# Changing a nanobody against an anti-sigma factor antagonist

The target was an anti-sigma factor antagonist from Chloroflexota.

Target sequence: MEIKTRSAGDVTIFELAGRFDNYSTPAIAEQLDRLVQVASPKIIVDLSGVTFVDSTGLATLVQGMKRSRQQSGDLLLCGLQRSVFMIFELTRLDKAFYIFVDEAHALQHFTA

Starting nanobody, numbered sequentially: QVQLQESGGGLVQAGGSLRLSCAASAAISDLEFVGWYRQAPGKERAAAAAAFINGTTIAADSVKGRFTISRDNAKNTVYLQMNSLKPEDTAVYYCAAELPSRPGYDYWGQGTQVTVSS

Folding the sequences together gives this model.
């Protein structure tokens, strides 16, 4: 899995591509751990290049979201392909996250 | 470019079984997943079960242990075996799929009615 990290103001955007599984999880988990140490982390995870997510990948996103909210921030998702969105639906995680069609819509959530 | 056709729905007594079929116009080995959604009267469409290209299958908690998804690559068909059916399983069942090479393009069937009487 490739990770591209970008900034839009005080928002950090992770653009992921490939398979988000136990093998690929440590790299993104380390970056998330650093971000959730600050006040009001604003994180967007762009999943548009991700074709599959396993239970380890899901747990990593849930932990990042929960820790961000504990610091008065949030972790938003965007660009979910049908294959990945169905995994979220089947595990009921589609109701736990704010999920957007693309990065622009997710950015609006932080600026609204 | 991918056409999906569901079949196998009908009326069945509670505790009975049905097998739904989703026939694809493309090789199902080329699809990232084939999954089943269902929509009960007056409710939102909900994911029921899916089979992924890597062999992983996932089922919703409400149907786990009762519904089994399987593939027949030679027939380009995905099956949903529904056992121990309950009245709350009454819904229109849709199959859906995605090509790995065309992210953002969802393919859907027309749906097949399943009615479970008490």
């Amino acid at each position: 899995m490739e990770i591209k990290t970008r900034s839009a103001g005080d928002v950090t955007i992770f653009e992921l591509a490939g398979r988000f599984d136990n093998y690929s999880t440590p790299a993104i988990a380390e970056q998330l751990d650093r971000l959730v140490q600050v006040a009001s982390p604003k994180i967007i995870v762009d999943l548009s290049g991700v074709t599959f997510v396993d239970s380890t990948g899901l747990a990593t996103l849930v932990q990042g979201m929960k820790r961000s909210r504990q610091q008065s921030g949030d972790l938003l998702l965007c660009g979910l392909q049908r294959s990945v969105f169905m995994i979220f639906e089947l595990t009921r995680l589609d109701k736990a996250f704010y999920i957007f069609v693309d990065e622009a819509h997710a950015l609006q959530h932080f600026t609204a | 470019q991918v056409q999906l056709q569901e079949s196998g729905g009908g009326l069945v007594q509670a505790g009975g079984s049905l097998r739904l079929s989703c026939a694809a116009s493309a090789a199902i080995s080329d699809l990232e997943f084939v999954g089943w959604y269902r929509q009960a009267p007056g409710k939102e469409r909900a994911a029921a079960a899916a089979a992924f290209i890597n062999g992983t299958t996932i089922a919703a908690d409400s149907v786990k242990g009762r519904f089994t998804i399987s593939r027949d690559n030679a027939k380009n068909t995905v099956y949903l075996q529904m056992n121990s059916l309950k009245p709350e399983d009454t819904a229109v069942y849709y199959c859906a799929a995605e090509l790995p090479s065309r992210p953002g393009y969802d393919y859907w069937g027309q749906g097949t009615q399943v009615t479970v009487s008490s």

All structures and effects on binding were computed rather than measured.

## Candidate 1: G35D and D106S

Nanobody G35, in CDR1, only grazed target M86, while D106, in CDR3, lay against target R82 and formed a salt bridge with it. With both changed, predicted binding was much weaker, and no reliable pose emerged. Losing the salt bridge or pushing a charge toward the nonpolar M86 could each have been responsible.

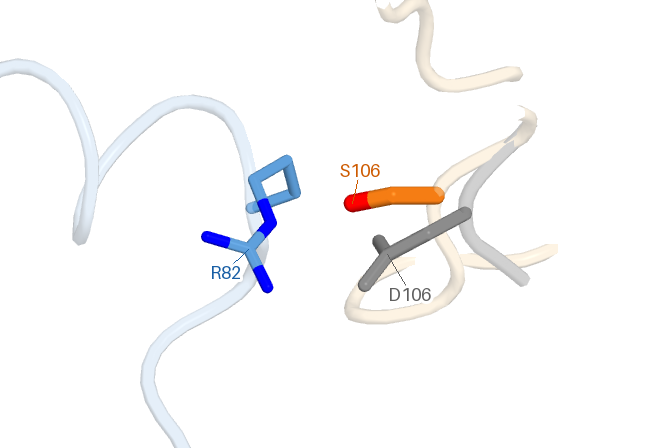
D106S overlaid on the parent's pose near target R82, with the old side chain gray, the new one orange and the target residue blue. The close-ups each come from a single predicted structure, whose polar contacts are dashed; only those that persist from model to model count as bonds in the text.

## Candidate 2: D106W

Here the aspartate paired with target R82 was changed alone, to tryptophan. The result was a poorer predicted binder, whose placement on the target was uncertain. An indole ring can stack against arginine, but that apparently did not make up for the missing negative charge.

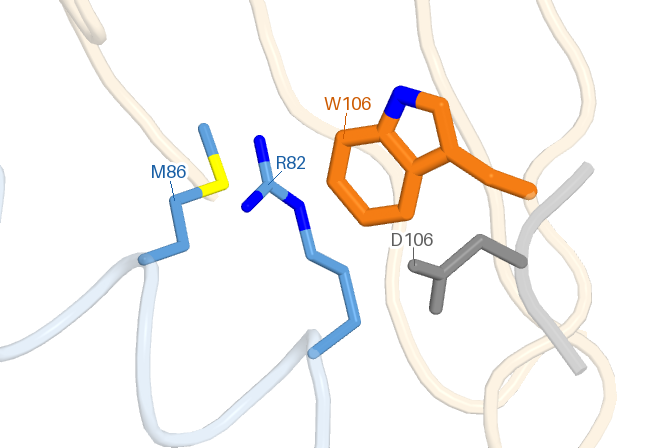
D106W with target R82 and M86.

## Candidate 3: D106Q

Glutamine put a neutral, polar side chain in place of the same partner of target R82. Predicted binding became much weaker, with no dependable pose. An amide can accept a hydrogen bond from arginine, so the result suggested that polarity alone was not enough here.

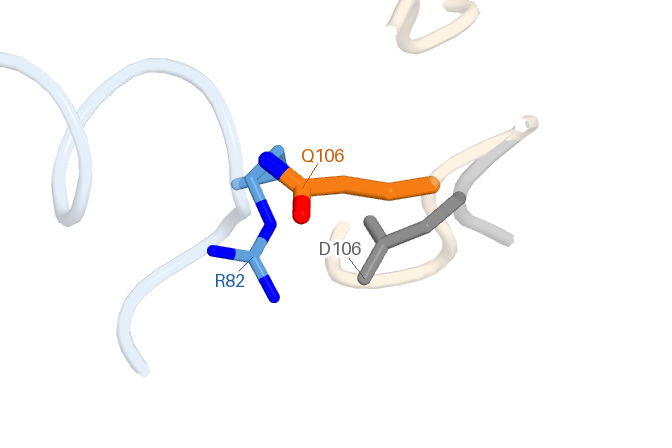
D106Q overlaid on the parent's pose, beside target R82.

## Candidate 4: E98L

E98, in CDR3, hydrogen-bonded to the backbone of target R82 and S83 and to the S83 side chain. Leucine there made a much poorer predicted binder that could not be placed with confidence. Its side chain cannot form hydrogen bonds, so it probably left those polar groups without a partner.

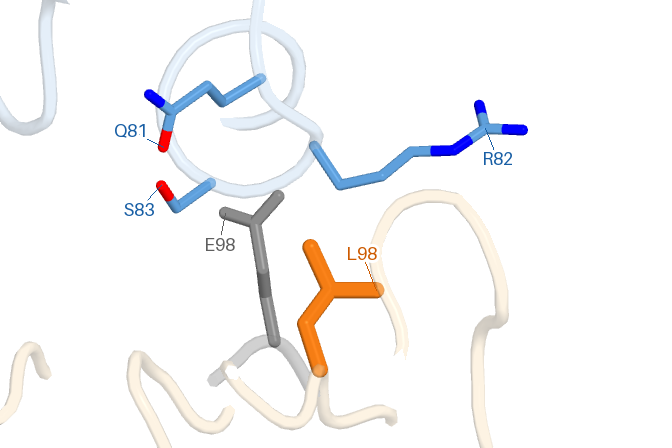
E98L with target Q81, R82 and S83.

## Candidate 5: F33M

The ring of F33, in CDR1, rested against target R82, S83 and M86. With methionine, predicted binding was stronger, and this candidate replaced the starting design as the parent.

M33 touched the same residues, and nanobody N54 gained contact with target F52. A flexible chain may have fitted this partly polar surface more easily than a rigid ring.

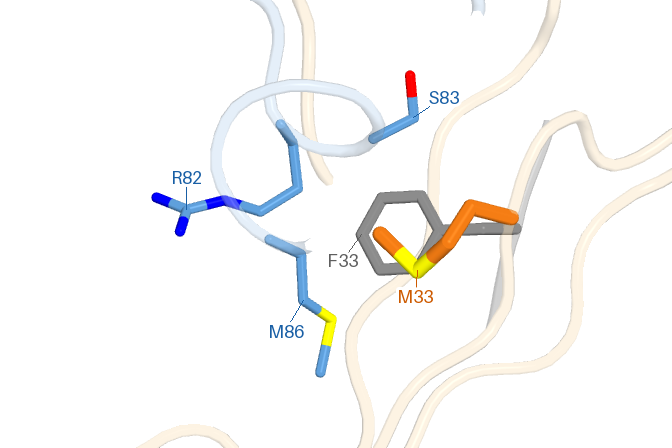
F33M with target R82, S83 and M86.

## Candidate 6: I58L

I58, in CDR2, sat against I87 and L90 on a target helix. Changing it to leucine left predicted binding about the same, so the parent kept isoleucine. L58 reached both residues too, suggesting that this hydrophobic patch tolerated different branching at the same size.

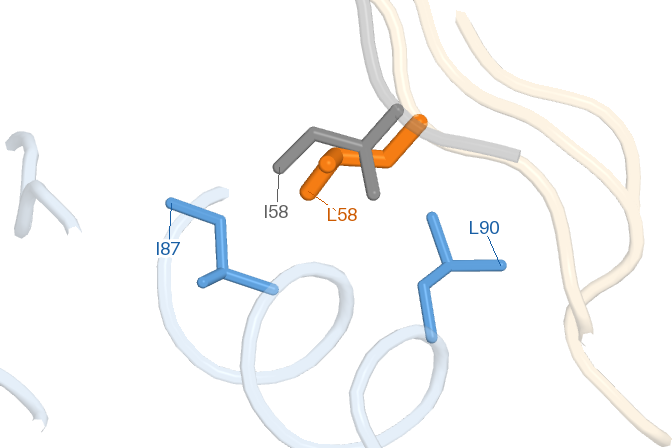
I58L with target I87 and L90.

## Candidate 7: I58T

Threonine put a smaller, hydroxyl-bearing side chain where I58 met target I87 and L90. Predicted binding was weaker.

T58 still touched L90 but no longer I87. Nanobody E32 also lost its salt bridge to target R19, and nanobody F52 and N54 both came away from target F52. Thinner hydrophobic packing may have loosened the neighbouring interface.

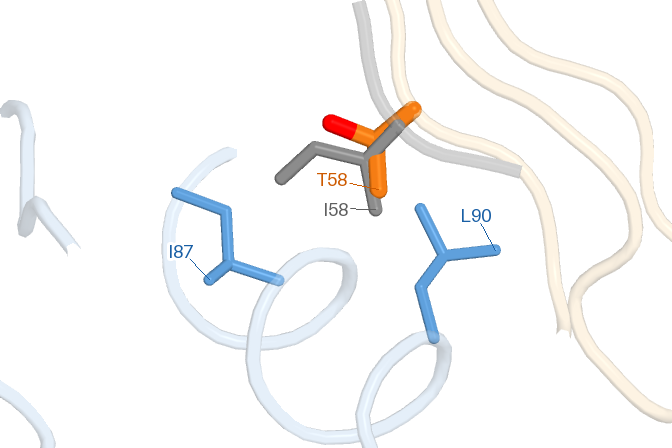
I58T with target I87 and L90.

## Candidate 8: D106Y

In the parent carrying M33, D106 still formed its salt bridge with target R82. Tyrosine in its place gave a much poorer predicted binder, without a trustworthy pose. As with tryptophan, a bulky, neutral ring seemed a poor substitute for the carboxylate.

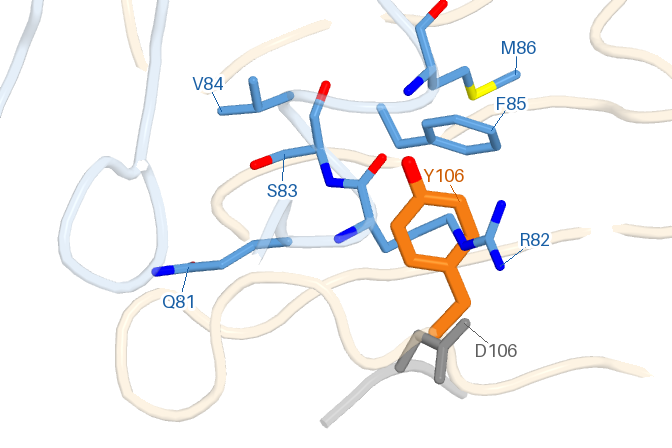
D106Y overlaid on the parent's pose, with target Q81 through M86.

## Candidate 9: E32M and A50L

E32, in CDR1, formed a salt bridge with target R19 and touched T51, while A50, in CDR2, lay against target M86. Together, the changes made predicted binding much weaker and left the pose unresolved. Methionine removed a charge and leucine may have crowded M86, but their effects could not be separated.

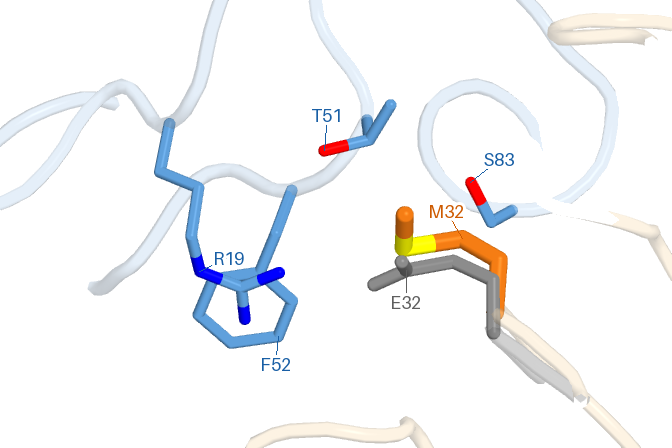
E32M overlaid on the parent's pose, with target R19, T51, F52 and S83.

## Candidate 10: E98N

Nanobody E98 leaned on target R82 and hydrogen-bonded to the R82 and S83 backbone and the S83 hydroxyl. The shorter, neutral asparagine gave a better predicted binder, which became the parent.

N98 kept the contact with R82 but made none of those hydrogen bonds. Nanobody E32 gained contact with target S83, while nanobody N54 lost its contact with target F52. These contacts did not readily explain the gain, though an amide may have been less costly to bury than a carboxylate.

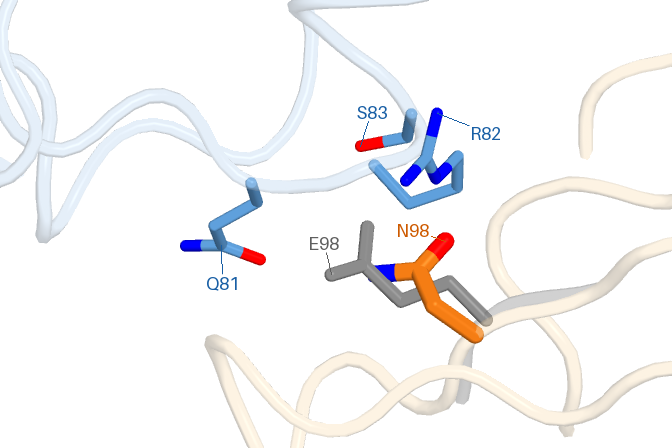
E98N with target Q81, R82 and S83.

## Candidate 11: G35R and D106N

Arginine replaced the CDR1 glycine that brushed target M86, and asparagine replaced the aspartate paired with target R82. Predicted binding was much weaker, and no convincing complex formed in the model. Asparagine kept roughly the shape of aspartate without its charge, a likely cost, but arginine might also have been too large for position 35.

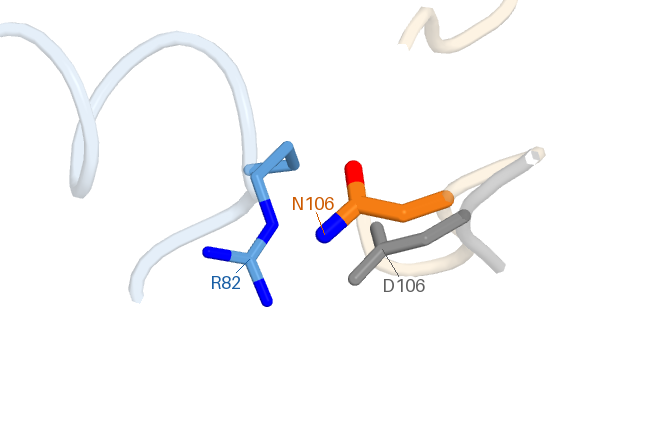
D106N overlaid on the parent's pose, near target R82.

## Candidate 12: E32T and N54M

Nanobody E32 paired with target R19 and touched T51 and S83, whereas N54, in CDR2, only skimmed target R19 and F52. This candidate was a much poorer predicted binder, with no reliable pose to inspect. Loss of the salt bridge was a plausible cause, shared with candidate 9, although E32 was never changed alone.

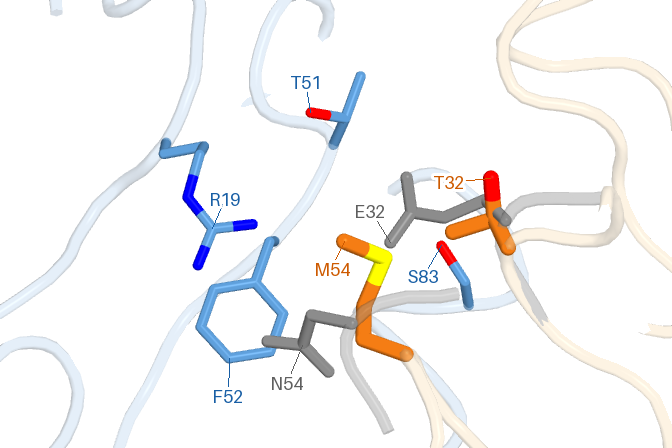
E32T and N54M with target R19, T51, F52 and S83.

## Candidate 13: I58Y

Tyrosine brought a large ring to the spot where nanobody I58 covered target I87 and L90. Predicted binding came out weaker.

Y58 kept both contacts, reached target T91 and hydrogen-bonded to the backbone of target V53, while nanobody E32 lost touch with target S83. The added contacts did not account for the outcome. Accommodating the ring may have shifted the fit elsewhere.

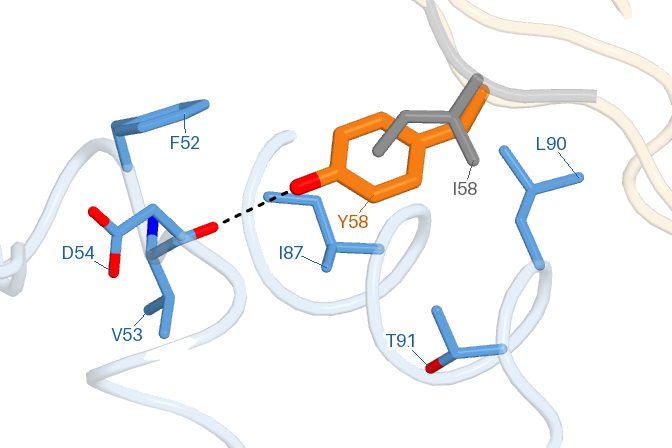
I58Y with target V53, I87, L90, T91 and nearby residues.

## Candidate 14: F52M

The nanobody's F52, in CDR2, nestled against the target's F52, S83 and I87. Methionine made predicted binding much weaker and the pose uncertain. The same exchange had helped at position 33, but here the broad, flat ring was probably needed to span the target's loop and helix.

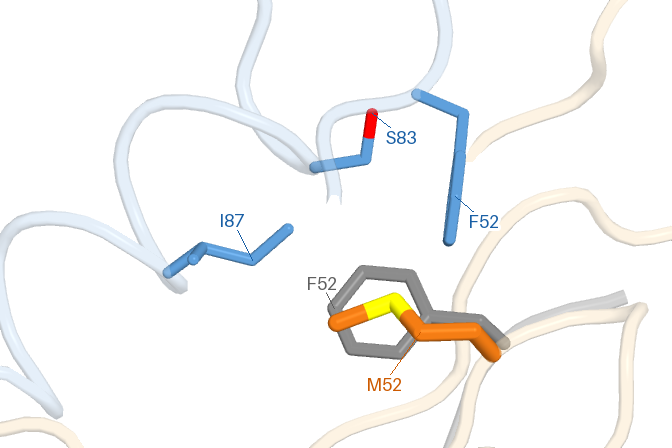
Nanobody F52M with target F52, S83 and I87.

## Candidate 15: D106E

Glutamate lengthened the acidic partner of target R82 by one methylene group. Predicted binding was stronger, and the change joined M33 and N98 in the parent.

E106 kept both the packing and the salt bridge. Nanobody N98 gained hydrogen bonds to the backbone of target R82 and S83, while nanobody E32 and P103 lost contact with target S83 and Q81, respectively. The extra reach may have preserved the charge pair while letting CDR3 settle differently.

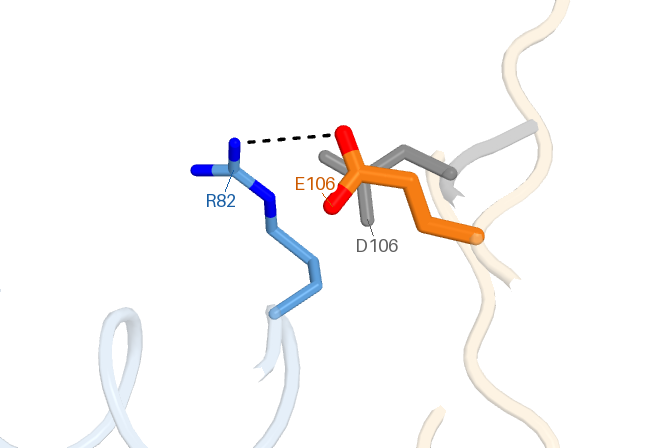
D106E with target R82.

## Candidate 16: P100I

P100, in CDR3, made only glancing contact with target T51. Isoleucine produced a poorer predicted binder.

I100 found no lasting contact with the target. The backbone of nanobody G104 gained a hydrogen bond to target Q81, but nanobody N98 lost its bond to the target R82 backbone, and a salt bridge between framework D61 and target R92 disappeared. Proline's value probably lay in shaping the loop.

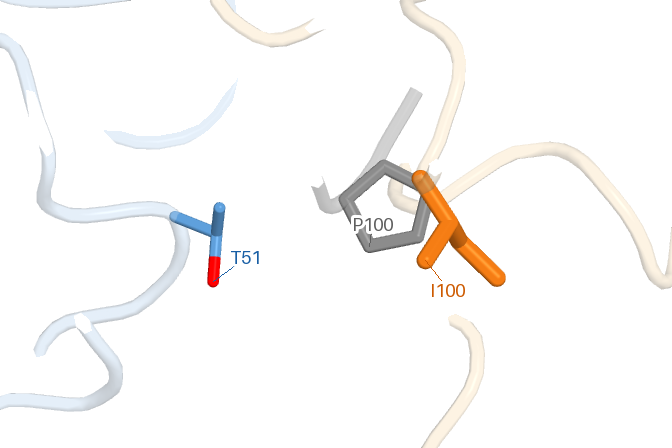
P100I with target T51.

## Candidate 17: N54K and S101G

Nanobody N54 lay just within reach of target R19 and F52, and S101, in CDR3, had no consistent target contact. The pair of changes gave a better predicted binder and was carried forward.

K54 lay against target R19 despite their shared positive charge, and the G101 backbone hydrogen-bonded to target Q81. Nanobody E32 and P100 also settled against target S83 and T51, respectively. Glycine may have let the loop bend closer, or lysine's long chain may have added useful packing, but neither change was tested alone.

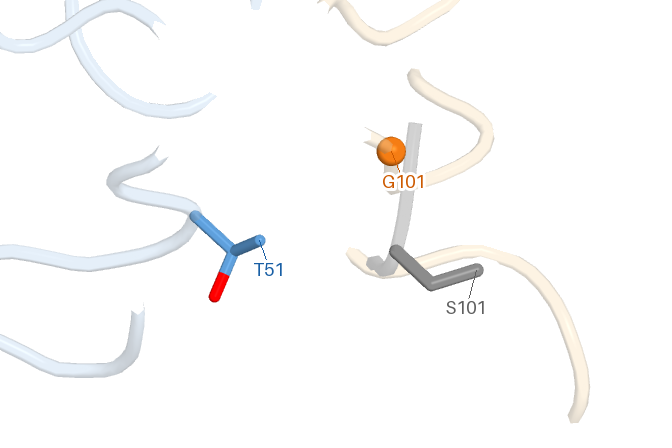
S101G with target T51.

## Candidate 18: N98D

In this parent, N98 touched target R82 and S83 and hydrogen-bonded to Q81, S83 and the S83 backbone. With aspartate, similar in shape but charged, predicted binding was weaker, so the parent kept asparagine.

D98 retained the packing and the bonds to S83 but lost the bond to Q81. Nanobody P100 and R102 also drew away from target T51 and G49, respectively. Aspartate lacks asparagine's side-chain hydrogen-bond donor, and, taken with glutamate and leucine, it suggested that this site preferred polarity without charge.

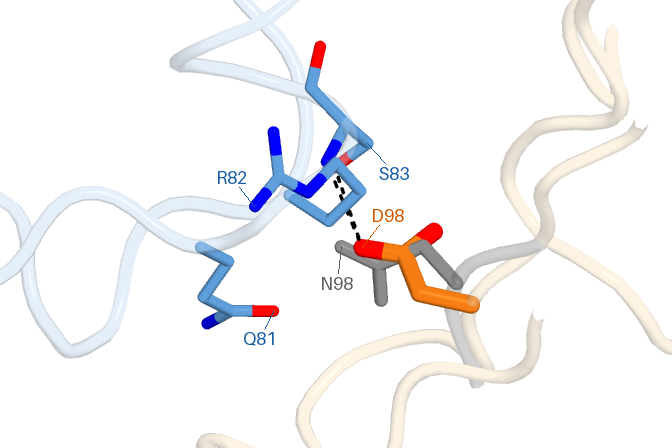
N98D with target Q81, R82 and S83.

## The resulting design

Candidate 17 was the best overall. It carried F33M, N54K, E98N, S101G and D106E, and was a much better predicted binder than the starting nanobody, with a confidently modelled interface.

Final sequence: QVQLQESGGGLVQAGGSLRLSCAASAAISDLEMVGWYRQAPGKERAAAAAAFIKGTTIAADSVKGRFTISRDNAKNTVYLQMNSLKPEDTAVYYCAANLPGRPGYEYWGQGTQVTVSS

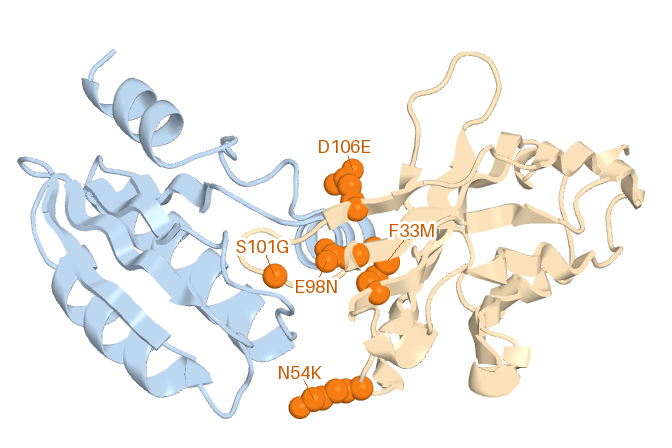
The final complex, with the target pale blue, the nanobody pale orange and the side chains that differ from the start as orange spheres.

## What the predictions favored

Target R82 was central to the modelled interface, surrounded by nanobody M33, Y37, N98, E106 and W108. The predictions favored an acid at nanobody position 106, with glutamate ahead of aspartate. They preferred a small, neutral amide at 98, beside target Q81 to S83, and flexible methionine over phenylalanine at 33.

The target's hydrophobic surface of F52, I87 and L90 was best matched by an aromatic ring at nanobody position 52 and isoleucine or leucine at 58. Nanobody Y37, A47 and A50 covered target M86, with Y37 also hydrogen-bonding to target R82 and E89, though none was tested individually.

Nearby, the predictions supported keeping nanobody P100 and, less certainly, E32 opposite target R19. Nanobody K54 and G101 were favored as a pair.

The changes to avoid, by these predictions, were removing the charge at 106, putting leucine or an acid at 98, giving up the ring at 52, and making 58 small and polar or large and aromatic. Enlarging nanobody G35 or A50 also looked risky, although each was tried only alongside the loss of an acidic residue that formed a salt bridge.